Scientist: The target is an HpcH/HpaI aldolase/citrate lyase domain-containing protein from Sphaerotilaceae: MDNPRIDSKGQGPTGKENVMRWQVAVGSSQDAAAAVRAGALGLDLQTAPPERVRAICAQVRNQADGIVIDAALPALAGPSALQARLQPLRDAGVDRIAVPLGEGAGAVPLLRLIAAARPEAGQPLLMPVLALPLLAGAPQAGAVDRLEALASLARQQRVRALLIDLETGAPEPGAIWRQRPVGSRLPLLVRDLQAAGIEVGLRVAVRREQIGRLADWAPDFATLVCQERGAHGEPVLDVDRLLERLRDPRTPQCRPALAA

The starting binder is a nanobody: QVQLVESGGGVVQPGRSLRLSCAASGFTGSLFQMGWYRQAPGKQRELVASIFIVSGSTNYADSVKGRFTISRDNSKNTMYLQMNSLKPEDTAVYYCATIVRESGSPRFYNHWGQGTQVTVSS

Here is the predicted structure of the unmutated complex.
């Protein structure tokens, strides 16, 4: 009969701990299947056409039913376009639909519309996307203030999940990692939203040396965007390299259970 | 209630072998990963080996590659760790852990067993 011993400071490793979900951005059924085989817990299908989203979901669900699948809408012309753009995705098999808010006057009305949505059982959750534009890699006056204001409204409206996009519009992949003022404010924002019960995700490009920093920010999920370039400098989604980073023993995968 | 039951720990001489077992039960969602972690006195818990349920793909810490083998019995939700060529440095409490997604939620949770002591005395 085993008699387990706990050598930690009076706390046993029993219980239940949230796992930061690594999500892989993929654009094909082949890449989605490879990501699932490598242990991805979630997929980001981005703005793939609805028929491709449906095909990928059917294949992934046959392979592993419990994988979290997100899709995204492209930028909307205005809030009134939301329902028409949602319709093709409602039964495609995704768990959530990311809705970019944009930077203009339509962002607040769209956020209110997303927050008021009440999906029926089995329908995907709508998830607002808050972008942080980083032009030329330099700090943007007021950009973090605007992000925080939209996040505060999402909290007031009782949004269930949101995604902070640190890559779309950036001058190069991973530009966020050079933004010291954002690096000090962003973790506090994430914790504030989580304290309000909101599931918070980050869309971000990472290299191996940055994985520990992302884990210190402790989002509920992170959508990994590949930072690789082809032989001619073109952006290339290299799923195999992204998955190699997920398999690296230094990548956080599990954490001990927290004492209650 | 999720339950993880470890067995197979003990005291052995260097160079010998042990086989750890972990039986998982009581979860209401999908099981995605099982793994072994260890914690030596005064050290942080570290990953020893893991197996992804869907693919069967495995991952090992560098310090145990070639000596330890993780495997799973697909019919029983039972995981094993075969530990060969044991060294005094392998002395630790070994914990079974799982990653489970709760039904109807996008959230994943890590569940831990109570641990089993492995002691390799020189």
């Amino acid at each position: 009969m085993d008699n387990p011993r706990i050598d930690s400071k009076g706390q046993g490793p029993t219980g239940k701990e949230n796992v930061m979900r690594w999500q892989v951005a993929v654009g094909s059924s082949q890449d989605a299947a490879a990501a699932v085989r490598a242990g991805a817990l979630g997929l980001d299908l981005q703005t793939a056409p609805p028929e491709r989203v449906r095909a990928i979901c059917a294949q992934v669900r046959n392979q592993a039913d419990g994988i979290v699948i997100d899709a995204a809408l492209p930028a909307l012309a205005g809030p009134s376009a939301l329902q028409a753009r949602l319709q093709p995705l409602r039964d495609a098999g995704v768990d959530r639909i990311a809705v970019p808010l944009g930077e203009g006057a339509g962002a607040v009305p769209l956020l209110r519309l997303i927050a008021a949505a009440r999906p029926e059982a089995g329908q995907p959750l709508l998830m607002p996307v808050l972008a942080l534009p980083l032009l030329a890699g330099a700090p943007q006056a007021g950009a973090v203030d605007r992000l925080e204001a939209l996040a505060s409204l999402a909290r007031q409206q009782r949004v269930r999940a949101l995604l902070i996009d640190l890559e779309t519009g950036a001058p190069e992949p991973g530009a966020i990692w050079r933004q010291r003022p954002v690096g000090s404010r962003l973790p506090l924002l994430v914790r504030d939203l989580q304290a309000a019960g909101i599931e918070v995700g980050l869309r971000v490009a990472v290299r191996r040396e940055q994985i520990g920093r992302l884990a210190d920010w402790a989002p509920d999920f992170a959508t990994l965007v590949c930072q690789e370039r082809g032989a001619h400098g073109e952006p290339v989604l290299d799923v195999d390299r992204l998955l190699e980073r997920l398999r690296d023993p230094r990548t956080p995968q599990c954490r001990p259970a927290l004492a209650a | 209630q999720v339950q993880l039951v470890e067995s197979g720990g003990g005291v052995v001489q260097p160079g010998r072998s042990l086989r750890l077992s972990c039986a998982a039960s009581g979860f209401t969602g999908s099981l995605f990963q099982m793994g072994w972690y260890r914690q030596a006195p005064g050290k942080q818990r570290e990953l020893v080996a893991s197996i992804f349920i869907v693919s069967g793909s495995t991952n090992y810490a560098d310090s145990v590659k070639g000596r330890f083998t993780i495997s799973r019995d697909n019919s029983k939700n039972t995981m094993y760790l075969q530990m060969n060529s044991l060294k005094p440095e392998d002395t630790a409490v070994y914990y079974c852990a799982t990653i489970v997604r709760e039904s109807g939620s996008p959230r994943f949770y890590n569940h831990w067993g109570q641990g089993t002591q492995v002691t390799v005395s020189s």

Where does it sit?

Colleague: Every structure and binding verdict here comes from computation rather than experiment. Numbering is sequential along each chain. The binder's CDR3 loop runs along target residues Lys16 to Arg21, pairing backbone to backbone with Glu17 and Val19. CDR1 meets the target's Leu41, Gly66 and Ile67, while CDR2 lies against its Arg37 to Gly39, Gln63 and Ala64. Each mutant is made from the best design so far, the reference.

Scientist: In CDR3, Asn110 makes a backbone hydrogen bond with target Glu17 and rests against Val19. Is binding preserved in the N110L mutant?

Colleague: Preserved and improved, by prediction, so N110L enters the reference. Leu110 keeps the backbone bond and leans on target Glu17 instead of Val19. The pose shifts, and binder Trp112 leaves target Pro256 and gains a hydrogen bond to Glu17. The benefit may come from this reseating as much as from leucine itself.

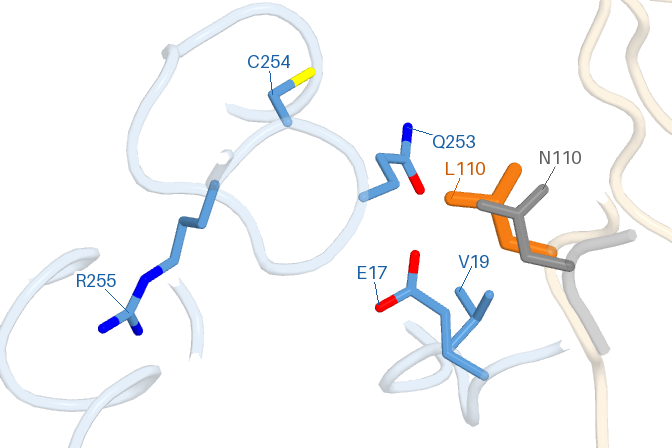
N110L near target Glu17 and Val19, with the old side chain gray, the new one orange and target residues blue. In every panel, a dashed line is a polar contact in that particular model; some don't hold up in repeat predictions, and the text doesn't count them.

Scientist: CDR2's Asn59 grazes target Arg247, while in CDR3 Pro106 hydrogen-bonds through its backbone to target Arg21 and Arg107 forms a salt bridge with target Asp220. Following N59Y+P106E+R107F, how does the binder compare?

Colleague: It is predicted to bind worse than the reference. Tyr59 lies against target Arg247 and Pro249. Glu106 keeps the backbone bond but sits near target Glu199, which Phe107 also touches. Losing a salt bridge and bringing like charges together plausibly outweighs the added packing, though no edit is isolated.

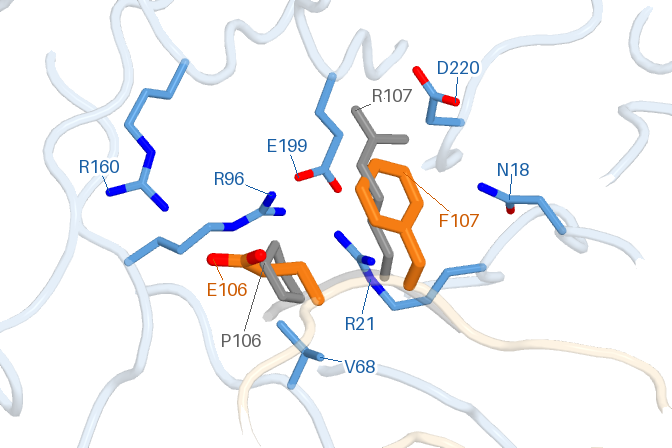
P106E and R107F with target Arg21, Glu199 and Asp220.

Scientist: P106Q alone replaces that proline beside target Arg21. Does this mutant bind less or more avidly than the reference?

Colleague: Less avidly, in the model. Gln106 retains the backbone bond and adds contact with target Arg96 in a shifted pose, so the contacts don't explain the drop.

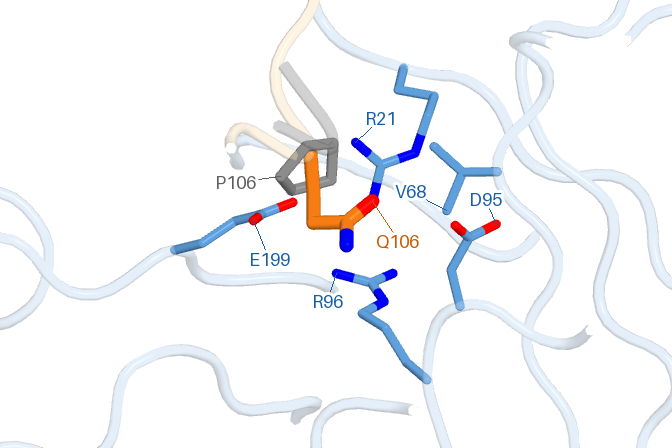
P106Q with target Arg21, Val68 and Arg96.

Scientist: CDR3's Ile99 only brushes target Leu41. What verdict would you give I99E?

Colleague: Strongly unfavourable; predicted binding falls a long way. The mutant has no reliable placement, so there are no new contacts to describe. A carboxylate probably pays heavily for shedding water beside a hydrophobic surface.

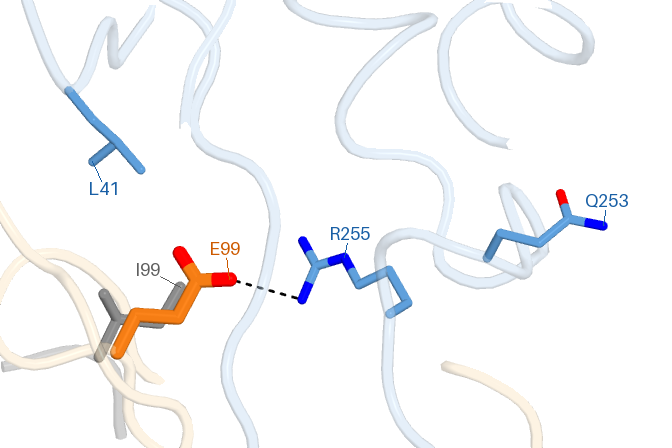
I99E with target Leu41, Gln253 and Arg255.

Scientist: CDR1's Ser30 makes glancing contact with target Gly66. Does the S30G mutant bind more tightly than the reference?

Colleague: No, computed binding is essentially unchanged, and serine stays. Gly30 has no lasting target contact. Binder Pro106 takes over contact with target Val68 from binder Arg101, which also loses its hydrogen bond to target Ile67. The serine side chain seems to contribute little.

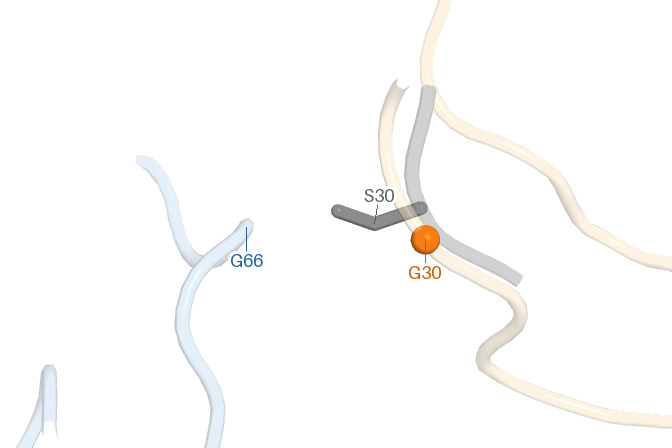
S30G with target Gly66.

Scientist: CDR2's Phe52 covers target Ala38, Gly39 and Leu243. Binder Arg107 pairs with target Asp220, and binder Leu110 lies along target Glu17. Is binding preserved in F52A+R107N+L110K?

Colleague: No, it's predicted to be greatly reduced, with no dependable pose. Alanine removes a broad ring, asparagine removes the salt bridge's positive charge, and lysine replaces a hydrophobic side chain with a charged one. Any or all could be responsible.

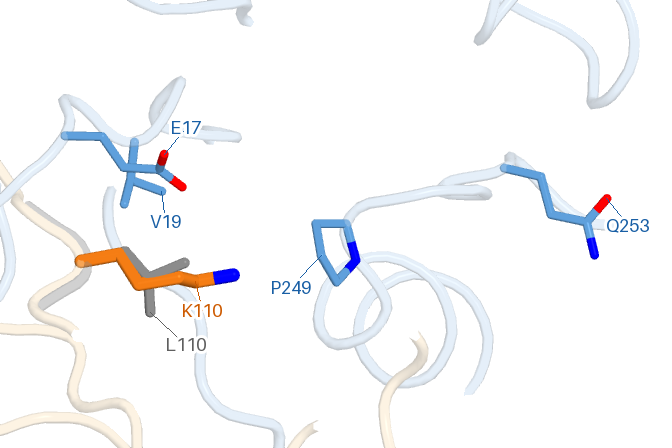
L110K with target Glu17 and Val19.

Scientist: CDR1's Phe32 sits against target Leu41, Gly66 and Ile67. After F32I, how does the binder compare with the reference?

Colleague: It is expected to bind far worse, and no convincing complex emerges. Isoleucine is still hydrophobic, which suggests that this patch needs the reach or flat face of the ring.

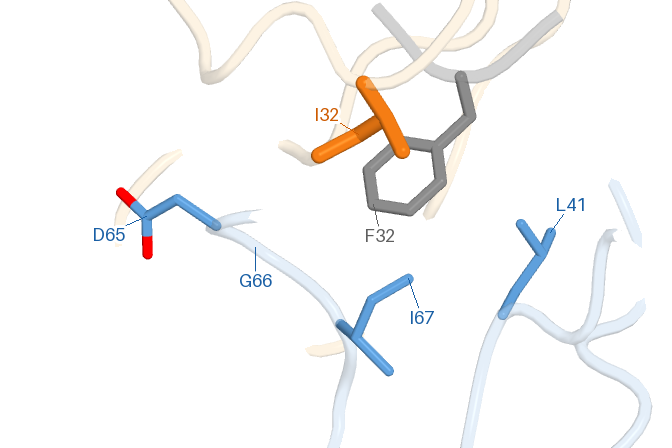
F32I with target Leu41, Gly66 and Ile67.

Scientist: CDR3's Arg101 hydrogen-bonds to the backbone of target Gly66 and Ile67, touches Val68 and forms a salt bridge with Asp95, although the target's positive Arg61 is close. Binder Pro106 bonds to target Arg21, and binder Tyr109 rests on target Lys16 and Asn18. Does R101H+P106D+Y109K bind less or more avidly?

Colleague: Far less avidly, by prediction, and its position on the target is uncertain. Histidine lacks arginine's reach, aspartate could repel target Glu199, and lysine could repel target Lys16. Their effects can't be separated here.

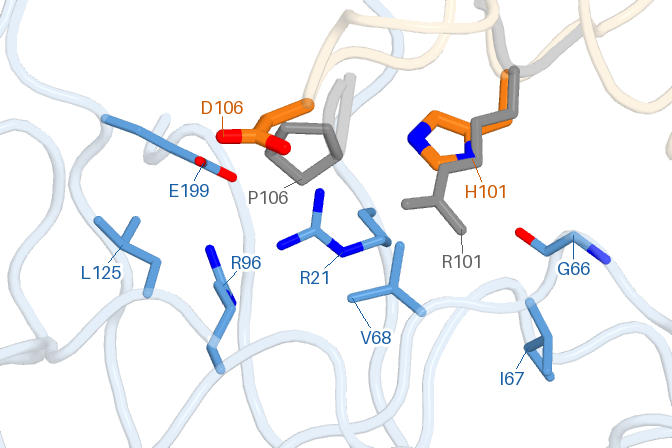
R101H and P106D, laid onto the earlier design's pose, with target Arg21, Gly66, Val68 and Glu199.

Scientist: R101V changes only that arginine, with its bonds to target Gly66, Ile67 and Asp95. What is your verdict?

Colleague: Very unfavourable; modelled binding drops steeply, leaving no trustworthy pose. Valine is short and its side chain offers neither charge nor hydrogen bonds, so arginine's long polar reach probably anchors the loop. Its loss might also be enough to account for the previous result.

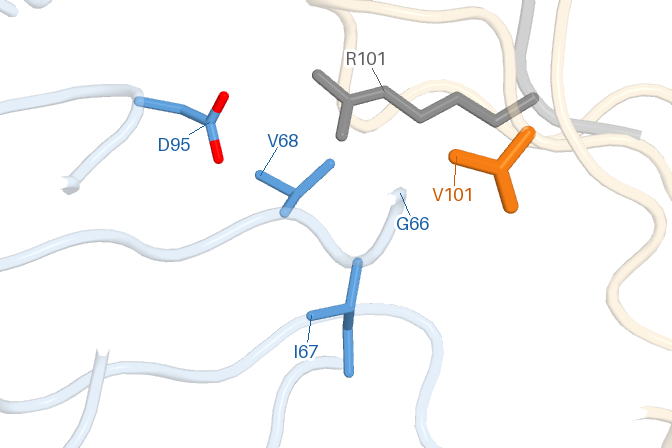
R101V, laid onto the earlier design's pose, with target Gly66, Ile67, Val68 and Asp95.

Scientist: In the reference, CDR1's Gln33 has no stable target contact, binder Phe52 covers target Ala38, Gly39 and Leu243, and binder Pro106 bonds to target Arg21. Does Q33H+F52I+P106Q bind more tightly?

Colleague: Yes, much more tightly in the prediction, and all three edits join the reference. His33 nestles against target Val239 and Leu243 and hydrogen-bonds to Asp240. Ile52 touches target Gly39, and Gln106 keeps the backbone bond while meeting target Val68. As the pose shifts, target Asp240 also gains hydrogen bonds from binder Ser50 and Asn59 and contact with framework Leu47. Binder Arg101 moves away from target Arg61 but loses its bond to Ile67.

The new grip on the target helix carrying Asp240 is the likely gain. Since P106Q alone lowers predicted binding, either the other edits drive the improvement or glutamine suits this pose better.

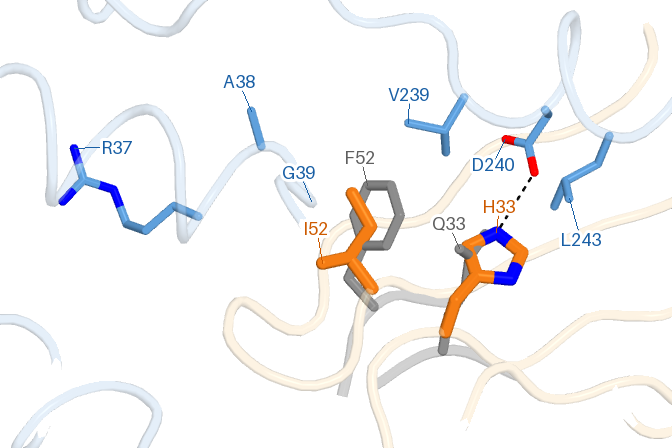
F52I and Q33H, with the old binder laid onto the new pose, beside target Gly39, Val239, Asp240 and Leu243.

Scientist: Binder Gln106 now contacts target Arg21 and Val68. Is binding preserved in the Q106R mutant?

Colleague: Yes, essentially preserved in the model, and the reference keeps glutamine. Arg106 makes the same contacts, suggesting that positive charge adds little here. Among other shifts, binder His33 trades its bond to target Asp240 for contacts with Trp22 and Gly39, and binder Ile99 leaves target Leu243.

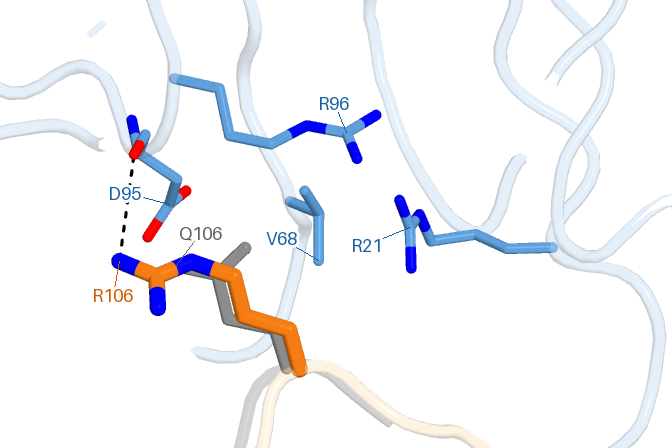
Q106R with target Arg21, Val68 and Arg96.

Scientist: Binder Leu110 pairs with the backbone of target Glu17, and its neighbour His111 rests on target Lys16. Following L110H+H111Q, how does binding compare?

Colleague: It is predicted to be worse than the reference. His110 keeps the backbone bond and touches target Val19, but Gln111 only skims target Gly15 and Lys16. Binder His33, Leu47 and Ser50 lose interactions with target Asp240, despite gains at target Gly39 and Gln63. Looser contact at Lys16 and Asp240 may be the cost, and either edit could cause it.

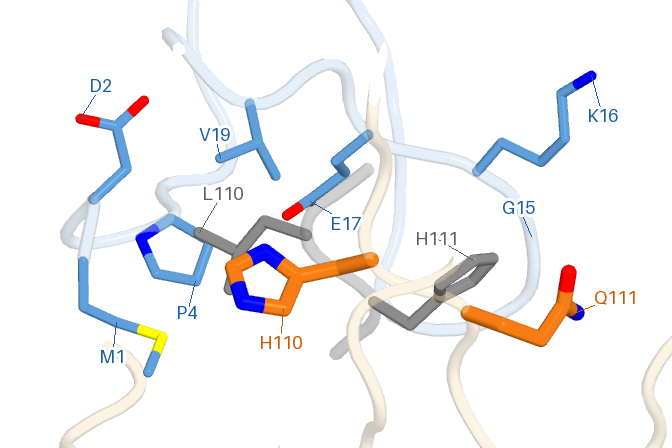
L110H and H111Q with target Gly15, Lys16, Glu17 and Val19.

Scientist: CDR1's Leu31 has no persistent target contact, while binder Ile99 now sits against target Trp22, Leu41 and Leu243. Does L31V+I99L bind less or more avidly?

Colleague: More avidly, as computed, and both edits enter the reference. Val31 still makes no regular contact. Leu99 keeps those target partners and adds Val19. Leucine branches farther from the backbone and may fill this hydrophobic patch better, a reading that also fits glutamate's poor showing. A contribution from L31V can't be excluded.

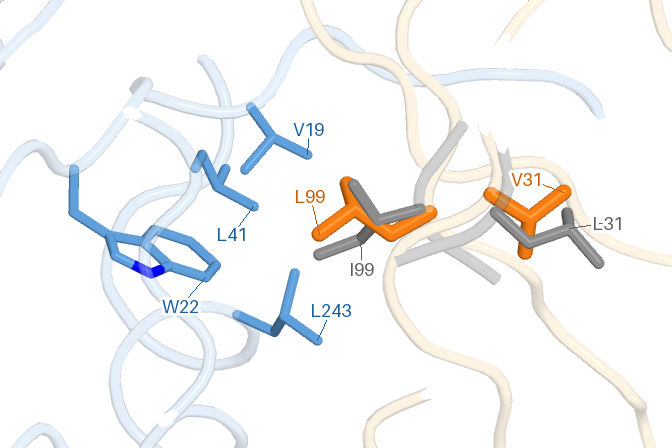
I99L and L31V with target Val19, Trp22, Leu41 and Leu243.

Scientist: CDR3's Phe108 pairs with the backbone of target Val19 and presses against Arg21, Leu41 and Val68. What verdict does F108L get?

Colleague: Unfavourable; predicted binding goes down. Leu108 keeps the backbone bond and touches target Val19, Arg21 and Leu41, but misses Val68. Binder Gln106 also loses contact with target Val68 and Arg96. The larger ring probably spans this surface better.

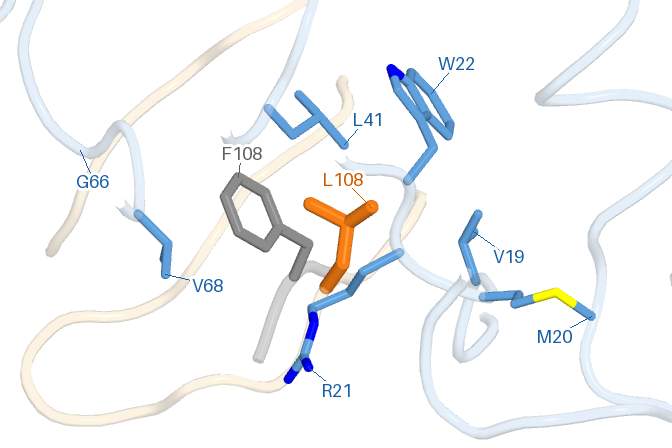
F108L with target Val19, Arg21, Leu41 and Val68.

Scientist: Which design comes out best overall?

Colleague: The one carrying L31V+Q33H+F52I+I99L+P106Q+N110L. It is predicted to bind far better than the start, with a confidently modelled interface: QVQLVESGGGVVQPGRSLRLSCAASGFTGSVFHMGWYRQAPGKQRELVASIIIVSGSTNYADSVKGRFTISRDNSKNTMYLQMNSLKPEDTAVYYCATLVRESGSQRFYLHWGQGTQVTVSS

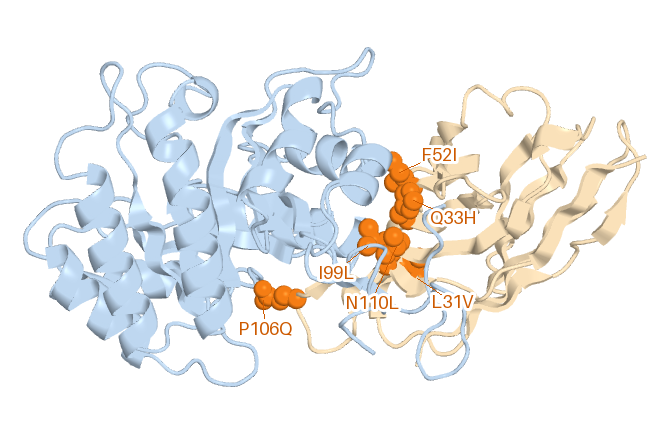
The whole final complex, with the target pale blue, the binder pale orange and side chains that differ from the start as orange spheres.

Scientist: What does this target want from a binder?

Colleague: The predictions favour a CDR3 paired with the target's backbone at Glu17 and Val19, plus hydrophobic cover around target Leu41. On the binder, that means aromatic rings at 32 and 108, an aliphatic side chain such as leucine at 99, and leucine over asparagine at 110. They favour arginine at 101, reaching the backbone of target Gly66, though its salt bridge to Asp95 is absent from the final model.

They also favour polar partners for target Asp240, supplied by binder His33, Ser50 and Asn59 in a design with isoleucine at 52. Binder Arg107, opposite target Asp220, looks worth keeping, although the evidence for both features comes from combined edits. Binder position 30 tolerates glycine, and 106 takes glutamine or arginine in the later pose.

The predictions argue against a negative charge at binder position 99, a short side chain at 101, and trading either ring at 32 or 108 for a branched aliphatic group. Less certainly, they discourage an acid at 106, near target Glu199.